The target was an eCIS core domain-containing protein from Chloroflexota: MAARGLSDAPRDPENPINPMGETREVTMRIPYRGPIPESTRALLRELADPWLSEIDWERACLHVGTPLARLILRLMPDPIPGVDPAAVTLGRHIFMDPAYWPPDRLPGFLLLVHELVHTRQWREKGIVGFLLAYLKDYWTHPQRYGGVRLEHEAVQIAARVEERWHAMGFPV

The starting design was this 64-residue minibinder: MDYEAILRKNFGDELSPETIQEIVRELEELPKDDEPITLFVAYRIAYPDDPPEGLRQFFEALAQ

Predicted starting complex, target first:
Amino acid sequence: MAARGLSDAPRDPENPINPMGETREVTMRIPYRGPIPESTRALLRELADPWLSEIDWERACLHVGTPLARLILRLMPDPIPGVDPAAVTLGRHIFMDPAYWPPDRLPGFLLLVHELVHTRQWREKGIVGFLLAYLKDYWTHPQRYGGVRLEHEAVQIAARVEERWHAMGFPV
Amino acid sequence: MDYEAILRKNFGDELSPETIQEIVRELEELPKDDEPITLFVAYRIAYPDDPPEGLRQFFEALAQ
């Protein structure tokens, strides 16, 4: 757990996923691209039900610290001008700032719960429907701020999950 | 779509050729089922300065 385990861990695209006996180091590597890790899925089952369920995360794909993820986080419109987003969700793909890795800790877990609400919104509205809803808020909101109602739902569910995290005594 | 040419044009002054190649690989590995997502990302990379109105027009055209 020394500083050597930080975000600069080497990428190894030739290494088959899941070398035996090294699974914890594989799940902690940055950059990360893949499904939500199993330890995190176990936390979701325990803490996010009934606000989220398996269908909301089973096909999610995380992109953390990859070159594409870094570019997307720069290029997506911010709800708050001048503040880069911590994550962006496009359909089932979640692009996360590596500062929030790993998602088994409270800040990364709550960010992930927040973004999973967006994966549900993308799924339920479809790609075009989601984008039109986002732009409708932009055009009708006095500050030209898109996605206000979509963001409110994600904030509320993450707040419920945070309350349960503390109630069950998980470390902060 | 020629992602490498687009990325070189718009980001070649700040992204190395190696980084651009990695981004191209990531884009090509996105599942085909996610084509509307891939098109949206391609649009943002191709026109990084477009305002939200350009995004609306783009996605209204896709909806037709």

Every structure and every effect on binding here was computed rather than measured, resting on how a structure prediction model judged the interface.

## Mutant 1

We begin with Ala42→Val in the binder's third helix, which came out ahead of the starting design in the prediction. Neither side chain kept in touch with the target, but the binder shifted. Its Ile23 reached target Leu71, and its Pro36 reached Leu90 and Gly91, while its Phe11 left Leu71 and its Val41 left Ile72. The bulkier valine may have acted indirectly, through the binder's own packing. This mutant became the reference, the design on which new replacements were made and against which they were judged.

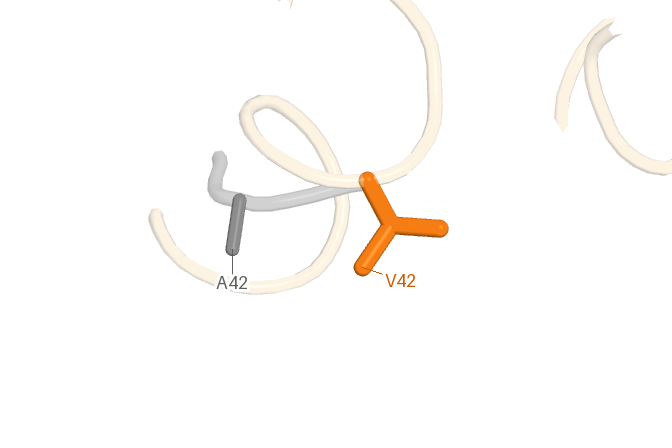
Ala42→Val, with the old side chain gray and the new one orange; target residues, blue in close-ups, are too distant to appear here. Dashes in these pictures mark polar contacts in a single prediction; the text counts only contacts that most of the models share.

## Mutant 2

Glu26→Ala, in the binder's second helix, had a strongly negative predicted effect. Consider what the glutamate had been doing: it hydrogen-bonded to target Thr66 and to the backbone of Leu68, while also resting against that leucine. Alanine kept only the nonpolar contact, which suggests that the carboxylate's hydrogen bonds were the valuable part. The reference kept Glu26.

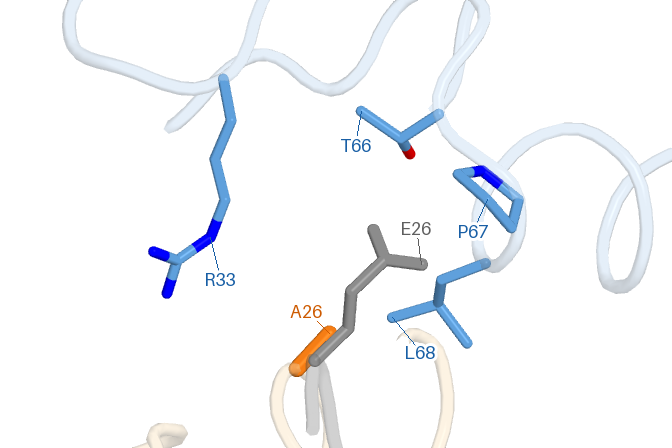
Glu26→Ala beside target Arg33, Thr66, Pro67 and Leu68.

## Mutant 3

The pair Pro31→Glu/Pro36→Lys was superior to the reference by the score. In binder helix 2, Pro31 had grazed target Arg92, and the glutamate found no lasting partner. In helix 3, Pro36 had lain against target Leu90, Gly91, Trp122 and Ile127, of which lysine kept only Ile127.

The binder also moved. Its Asp33 formed a salt bridge with target Arg92, its Leu30 met His93, and its Phe11 returned to Leu71. In exchange, its Ile23 left Leu71, its Ile37 left Phe95, and its Asp34 lost a hydrogen bond to His93. Removing prolines may have let the helices settle differently, but neither replacement can be credited alone. Both entered the reference.

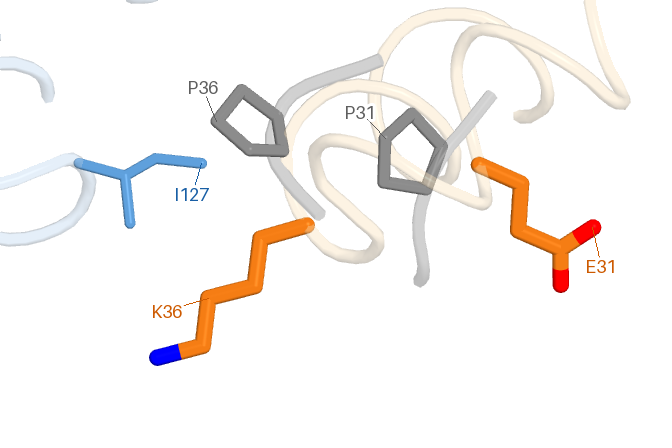
Pro31→Glu/Pro36→Lys with target Ile127, the old binder laid onto the new pose.

## Mutant 4

Next came Glu26→Phe, which was expected to reduce affinity sharply. The ring lay against target His63, Leu68, His93 and Phe95, but could not make the glutamate's hydrogen bonds. Binder Thr19 took over from Glu22 at target Pro67, and binder Leu27 lost target Leu68. So a large nonpolar side chain, like a small one, apparently could not stand in for those polar interactions. The reference stayed as it was.

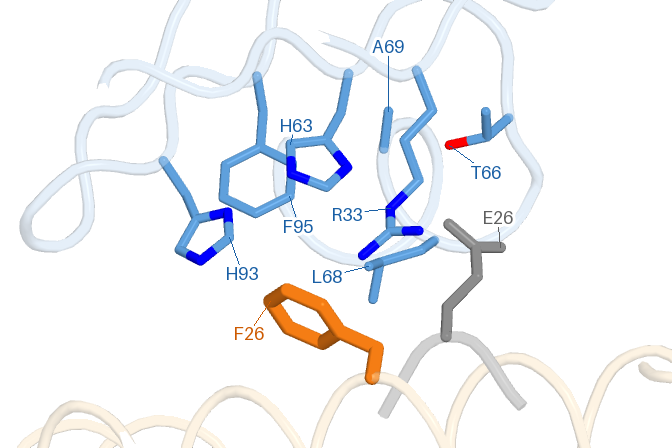
Glu26→Phe among target residues including His63, Thr66, Leu68, His93 and Phe95.

## Mutant 5

With Glu29→Thr, farther along binder helix 2, the prediction was essentially unchanged. In the starting design this glutamate had formed a salt bridge with target Arg33, but in the reference it only brushed that arginine, as did threonine. There was probably little left to lose. The replacement was not kept.

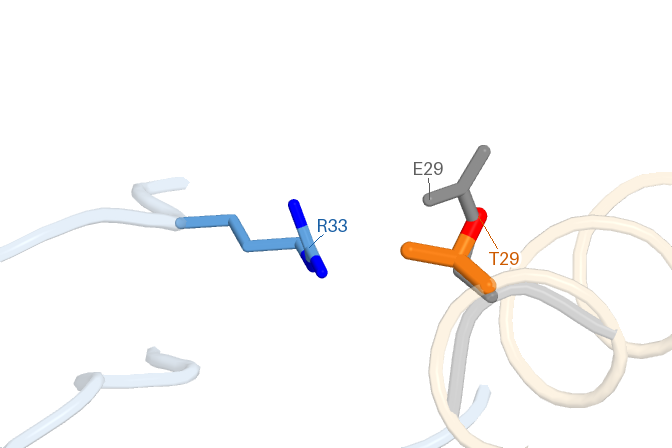
Glu29→Thr next to target Arg33.

## Mutant 6

Ile23→Val came out level with the reference and was set aside. From binder helix 2, both side chains leaned on target Pro67 and Leu68. Valine is a carbon smaller but similarly branched and nonpolar, which seemed enough for this hydrophobic patch.

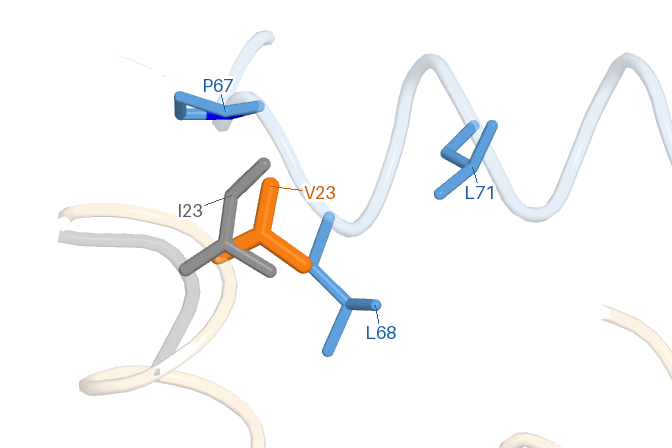
Ile23→Val with target Pro67, Leu68 and Leu71.

## Mutant 7

In the binder's fourth helix, Phe59→Tyr had a neutral predicted effect. Phenylalanine had touched target Leu131, whereas tyrosine lay against Leu132 and Leu135. The ring thus traded one leucine surface for another, plausibly an even exchange, and the reference retained phenylalanine.

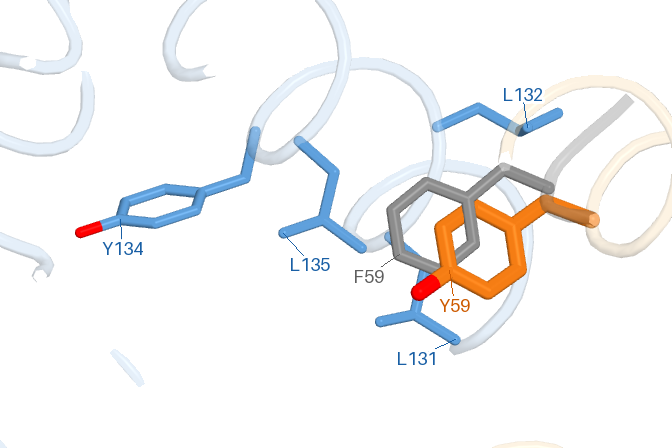
Phe59→Tyr near target Leu131, Leu132, Tyr134 and Leu135.

## Mutant 8

A larger ring at the same position, Phe59→Trp, was neither superior nor inferior by the score. Tryptophan left target Leu131 for Met76 and Leu90, and the binder repositioned. Its Phe58 picked up target Trp122 and Leu131, and its Glu60 met Pro77, but its Phe40 and Arg44 both lost Met76. Gains and losses may have cancelled, and the mutant was not carried forward.

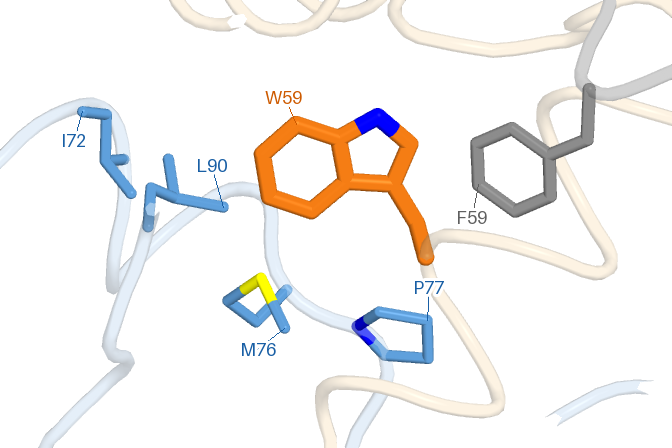
Phe59→Trp with target Ile72, Met76, Pro77 and Leu90, the old binder superimposed on the new pose.

## Mutant 9

Ile37→Val/Arg56→Lys was expected to leave affinity about where it was. In binder helix 3, Ile37 had nestled among target Leu90, Trp122 and Ile127, and the shorter valine reached only Leu90. In helix 4, Arg56 had skimmed target Leu135, while lysine lay against Trp139. Either both replacements were mild or one offset the other. Neither was adopted.

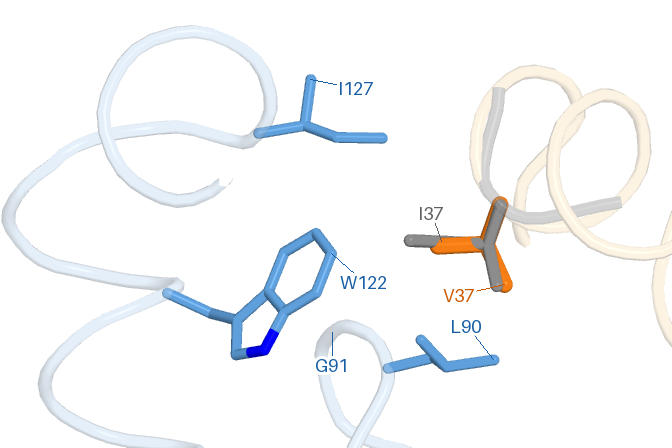
Ile37→Val facing target Leu90, Gly91, Trp122 and Ile127.

## Mutant 10

Another pair, Ile37→Phe/Phe59→Leu, came out behind in the prediction. Binder Phe37 kept the isoleucine's partners and added target Gly91, while binder Leu59 kept target Leu131 and added Leu132 and Leu135. Notice that touching more of the target did not help, so the contacts alone did not explain the result. This mutant by itself could not assign the loss to either replacement, and both were dropped.

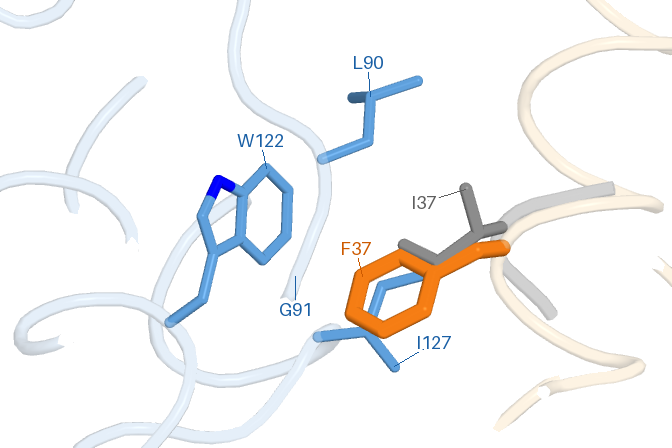
Ile37→Phe against target Leu90, Gly91, Trp122 and Ile127.

## Mutant 11

For Glu22→Trp, in binder helix 2, the predicted effect was negligible. Glutamate had rested on target Pro67, and the much larger tryptophan did the same without finding another partner. Neither the charge nor the extra aromatic surface appeared to matter much, and Glu22 stayed.

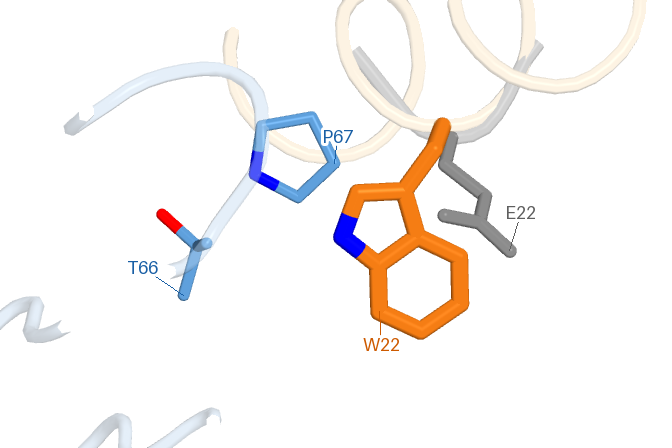
Glu22→Trp beside target Thr66 and Pro67.

## Mutant 12

Arg56→Tyr roughly tied with the reference by the score. On binder helix 4, the arginine's glancing contact with target Leu135 gave way to tyrosine lying against Leu132. An aromatic ring suits a leucine surface, but this contact may have been too peripheral to count. The replacement was not retained.

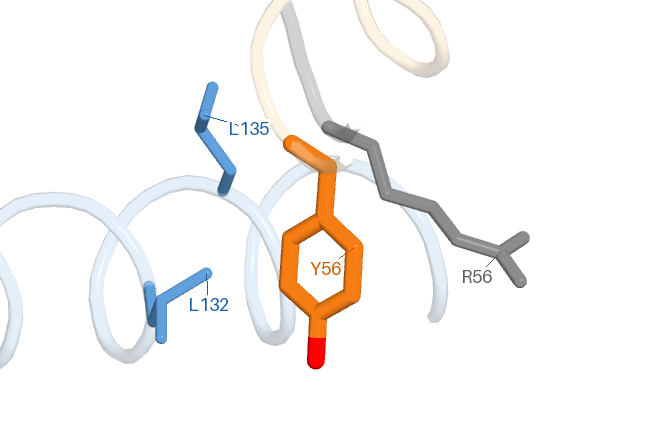
Arg56→Tyr with target Leu132 and Leu135, the old binder overlaid on the new pose.

## Mutant 13

Ile37→Leu made no appreciable difference to predicted affinity. Leucine is the same size as isoleucine but branches farther from the backbone, and it held on to target Leu90 while losing Trp122 and Ile127. As with valine, an aliphatic side chain that reached Leu90 seemed sufficient. The reference kept Ile37.

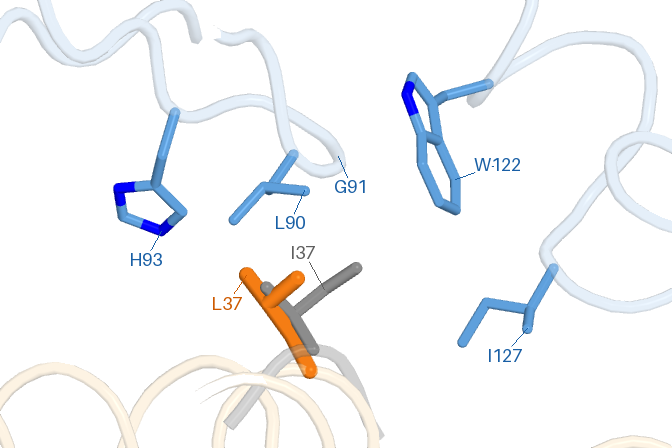
Ile37→Leu among target Leu90, Gly91, His93, Trp122 and Ile127.

## Mutant 14

On its own, Phe59→Leu finished even with the reference in the prediction and was not adopted. Leucine preserved the contact with target Leu131 and added Leu132, and binder Ile45 gained target Leu75. Now recall mutant 10, which paired this replacement with Ile37→Phe. That loss probably came from Phe37, alone or in combination, perhaps because a rigid ring fitted poorly beside target Leu90 and Trp122.

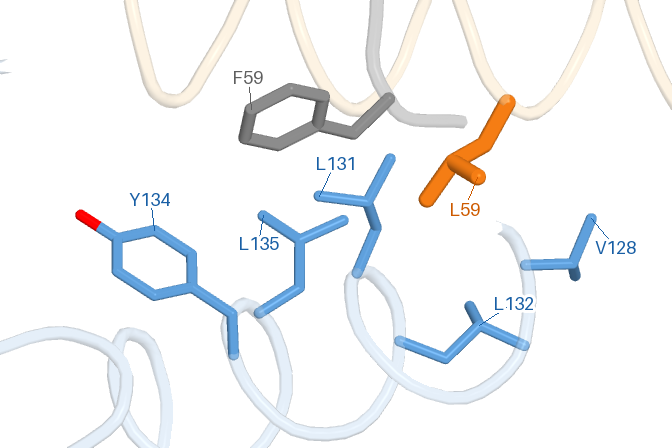
Phe59→Leu with target Val128, Leu131, Leu132, Tyr134 and Leu135.

## Mutant 15

Pro52→Ile, early in binder helix 4, was expected to enhance affinity. Neither residue had a persistent contact with the target, so we have to look elsewhere: binder Phe58 now settled against target Ile127 and Leu131, and binder Ile37 reached target Gly91. Replacing the constrained proline may have let the helix present its hydrophobic face more fully. This mutant became the reference.

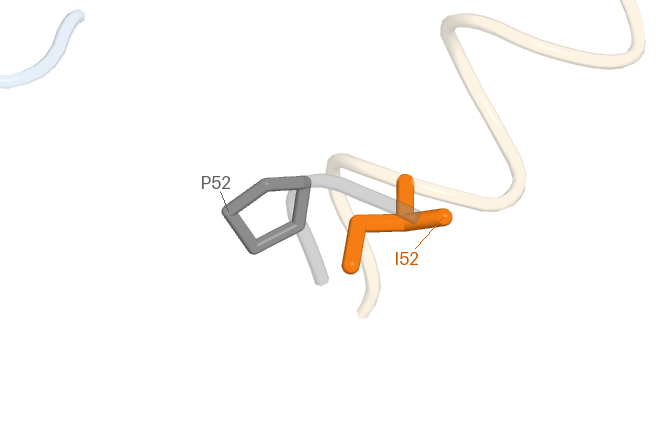
Pro52→Ile, with the old binder laid onto the new pose and no target residue near enough to draw.

## Mutant 16

Against that reference, Leu27→Met had no clear predicted effect. Both side chains reached from binder helix 2 to target Leu68. The more flexible methionine apparently offered an equivalent hydrophobic contact, and leucine remained in place.

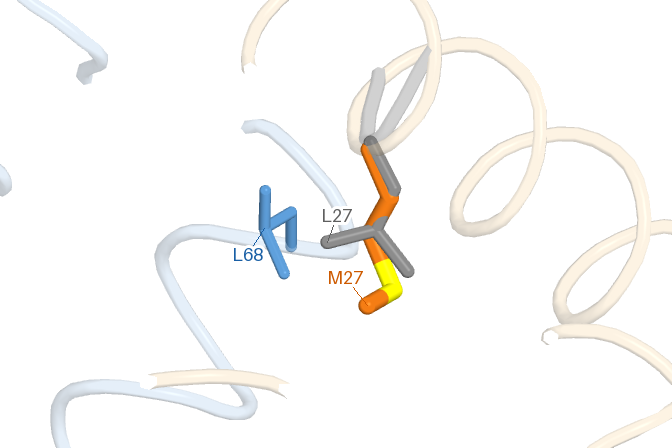
Leu27→Met next to target Leu68.

## Mutant 17

The charge reversal Glu22→Arg was on a par with the reference by the score. Arginine lay against target Pro67 just as glutamate had. Together with the tryptophan result, this suggested that the contact used the side chain's carbon atoms, whatever its charge. The reference did not change.

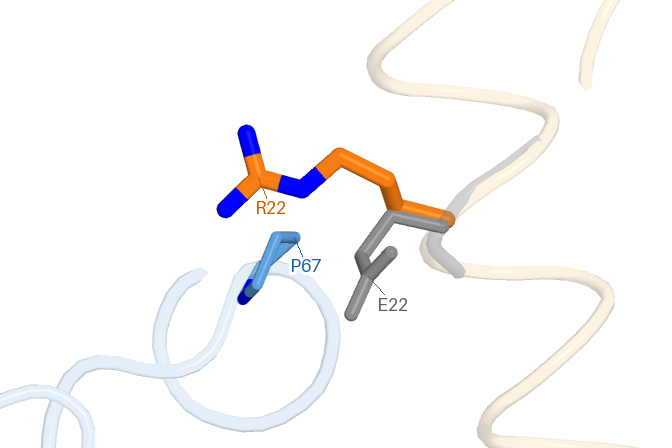
Glu22→Arg beside target Pro67.

## Mutant 18

Asp33→Asn/Phe58→Leu left expected affinity much the same. At the end of binder helix 2, Asp33 had made a salt bridge with target Arg92 and a hydrogen bond to His93, whereas the neutral asparagine merely grazed Arg92. Binder Leu58 kept only a faint touch on target Leu131 and lost Ile127, as did binder Ile37. However, the binder's neighbouring Asp34 took over both polar interactions, which may have cushioned the change. Neither replacement was kept.

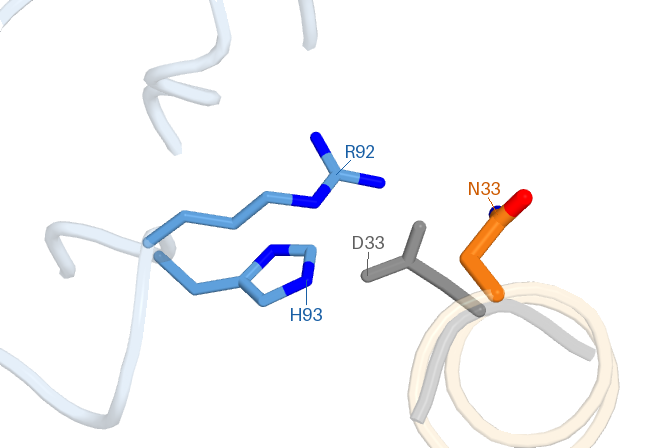
Asp33→Asn with target Arg92 and His93.

## Mutant 19

Lys36→Tyr, in binder helix 3, came out neither ahead nor behind in the prediction. Both side chains leaned on target Ile127, where the lysine's carbon chain presumably served as well as an aromatic ring. The reference retained lysine.

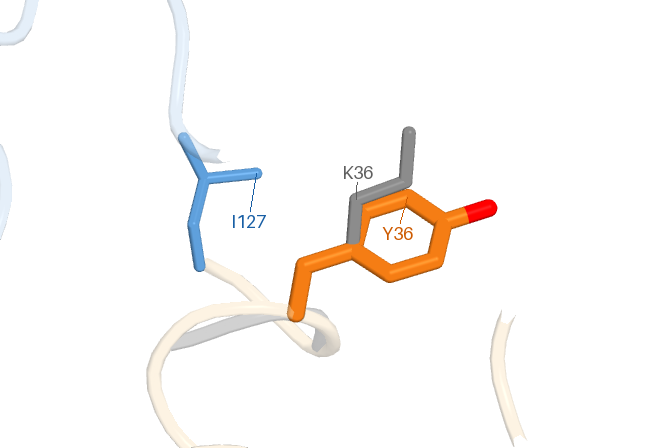
Lys36→Tyr against target Ile127.

## What the predictions favored

The best design overall was mutant 15, carrying Pro31→Glu/Pro36→Lys/Ala42→Val/Pro52→Ile. It was far superior to the starting design by the score, and its interface was predicted with confidence.

Its sequence was: MDYEAILRKNFGDELSPETIQEIVRELEELEKDDEKITLFVVYRIAYPDDPIEGLRQFFEALAQ

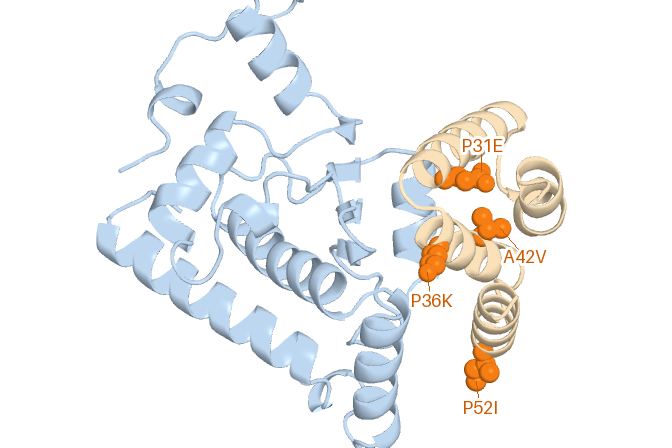
The whole final complex, with the target pale blue, the binder pale orange and the side chains that differ from the start as orange spheres.

So what did this target want? The predictions most clearly favored glutamate at binder position 26, hydrogen-bonded to target Thr66 and the Leu68 backbone. They also kept a binder aspartate, at 33 or 34, beside target Arg92 and His93.

Around these polar anchors, the favored interface was largely hydrophobic. Binder positions 23 and 27 suited nonpolar side chains against target Leu68, position 37 suited an aliphatic one against Leu90, and positions 58 and 59 accepted phenylalanine or leucine near Leu131. Binder Phe11, Phe40, Val41, Arg44 and Ile45 covered the target stretch from Leu71 to Met76, and binder Glu14 paired with target Arg74, although none of these was varied.

The predicted gains came from replacing helical prolines and enlarging binder residue 42, apparently by adjusting how the binder sat, while replacements at 22, 29, 56 and 59 offered little. What the predictions argued against was a nonpolar residue at binder position 26 and, less certainly, an aromatic ring at 37.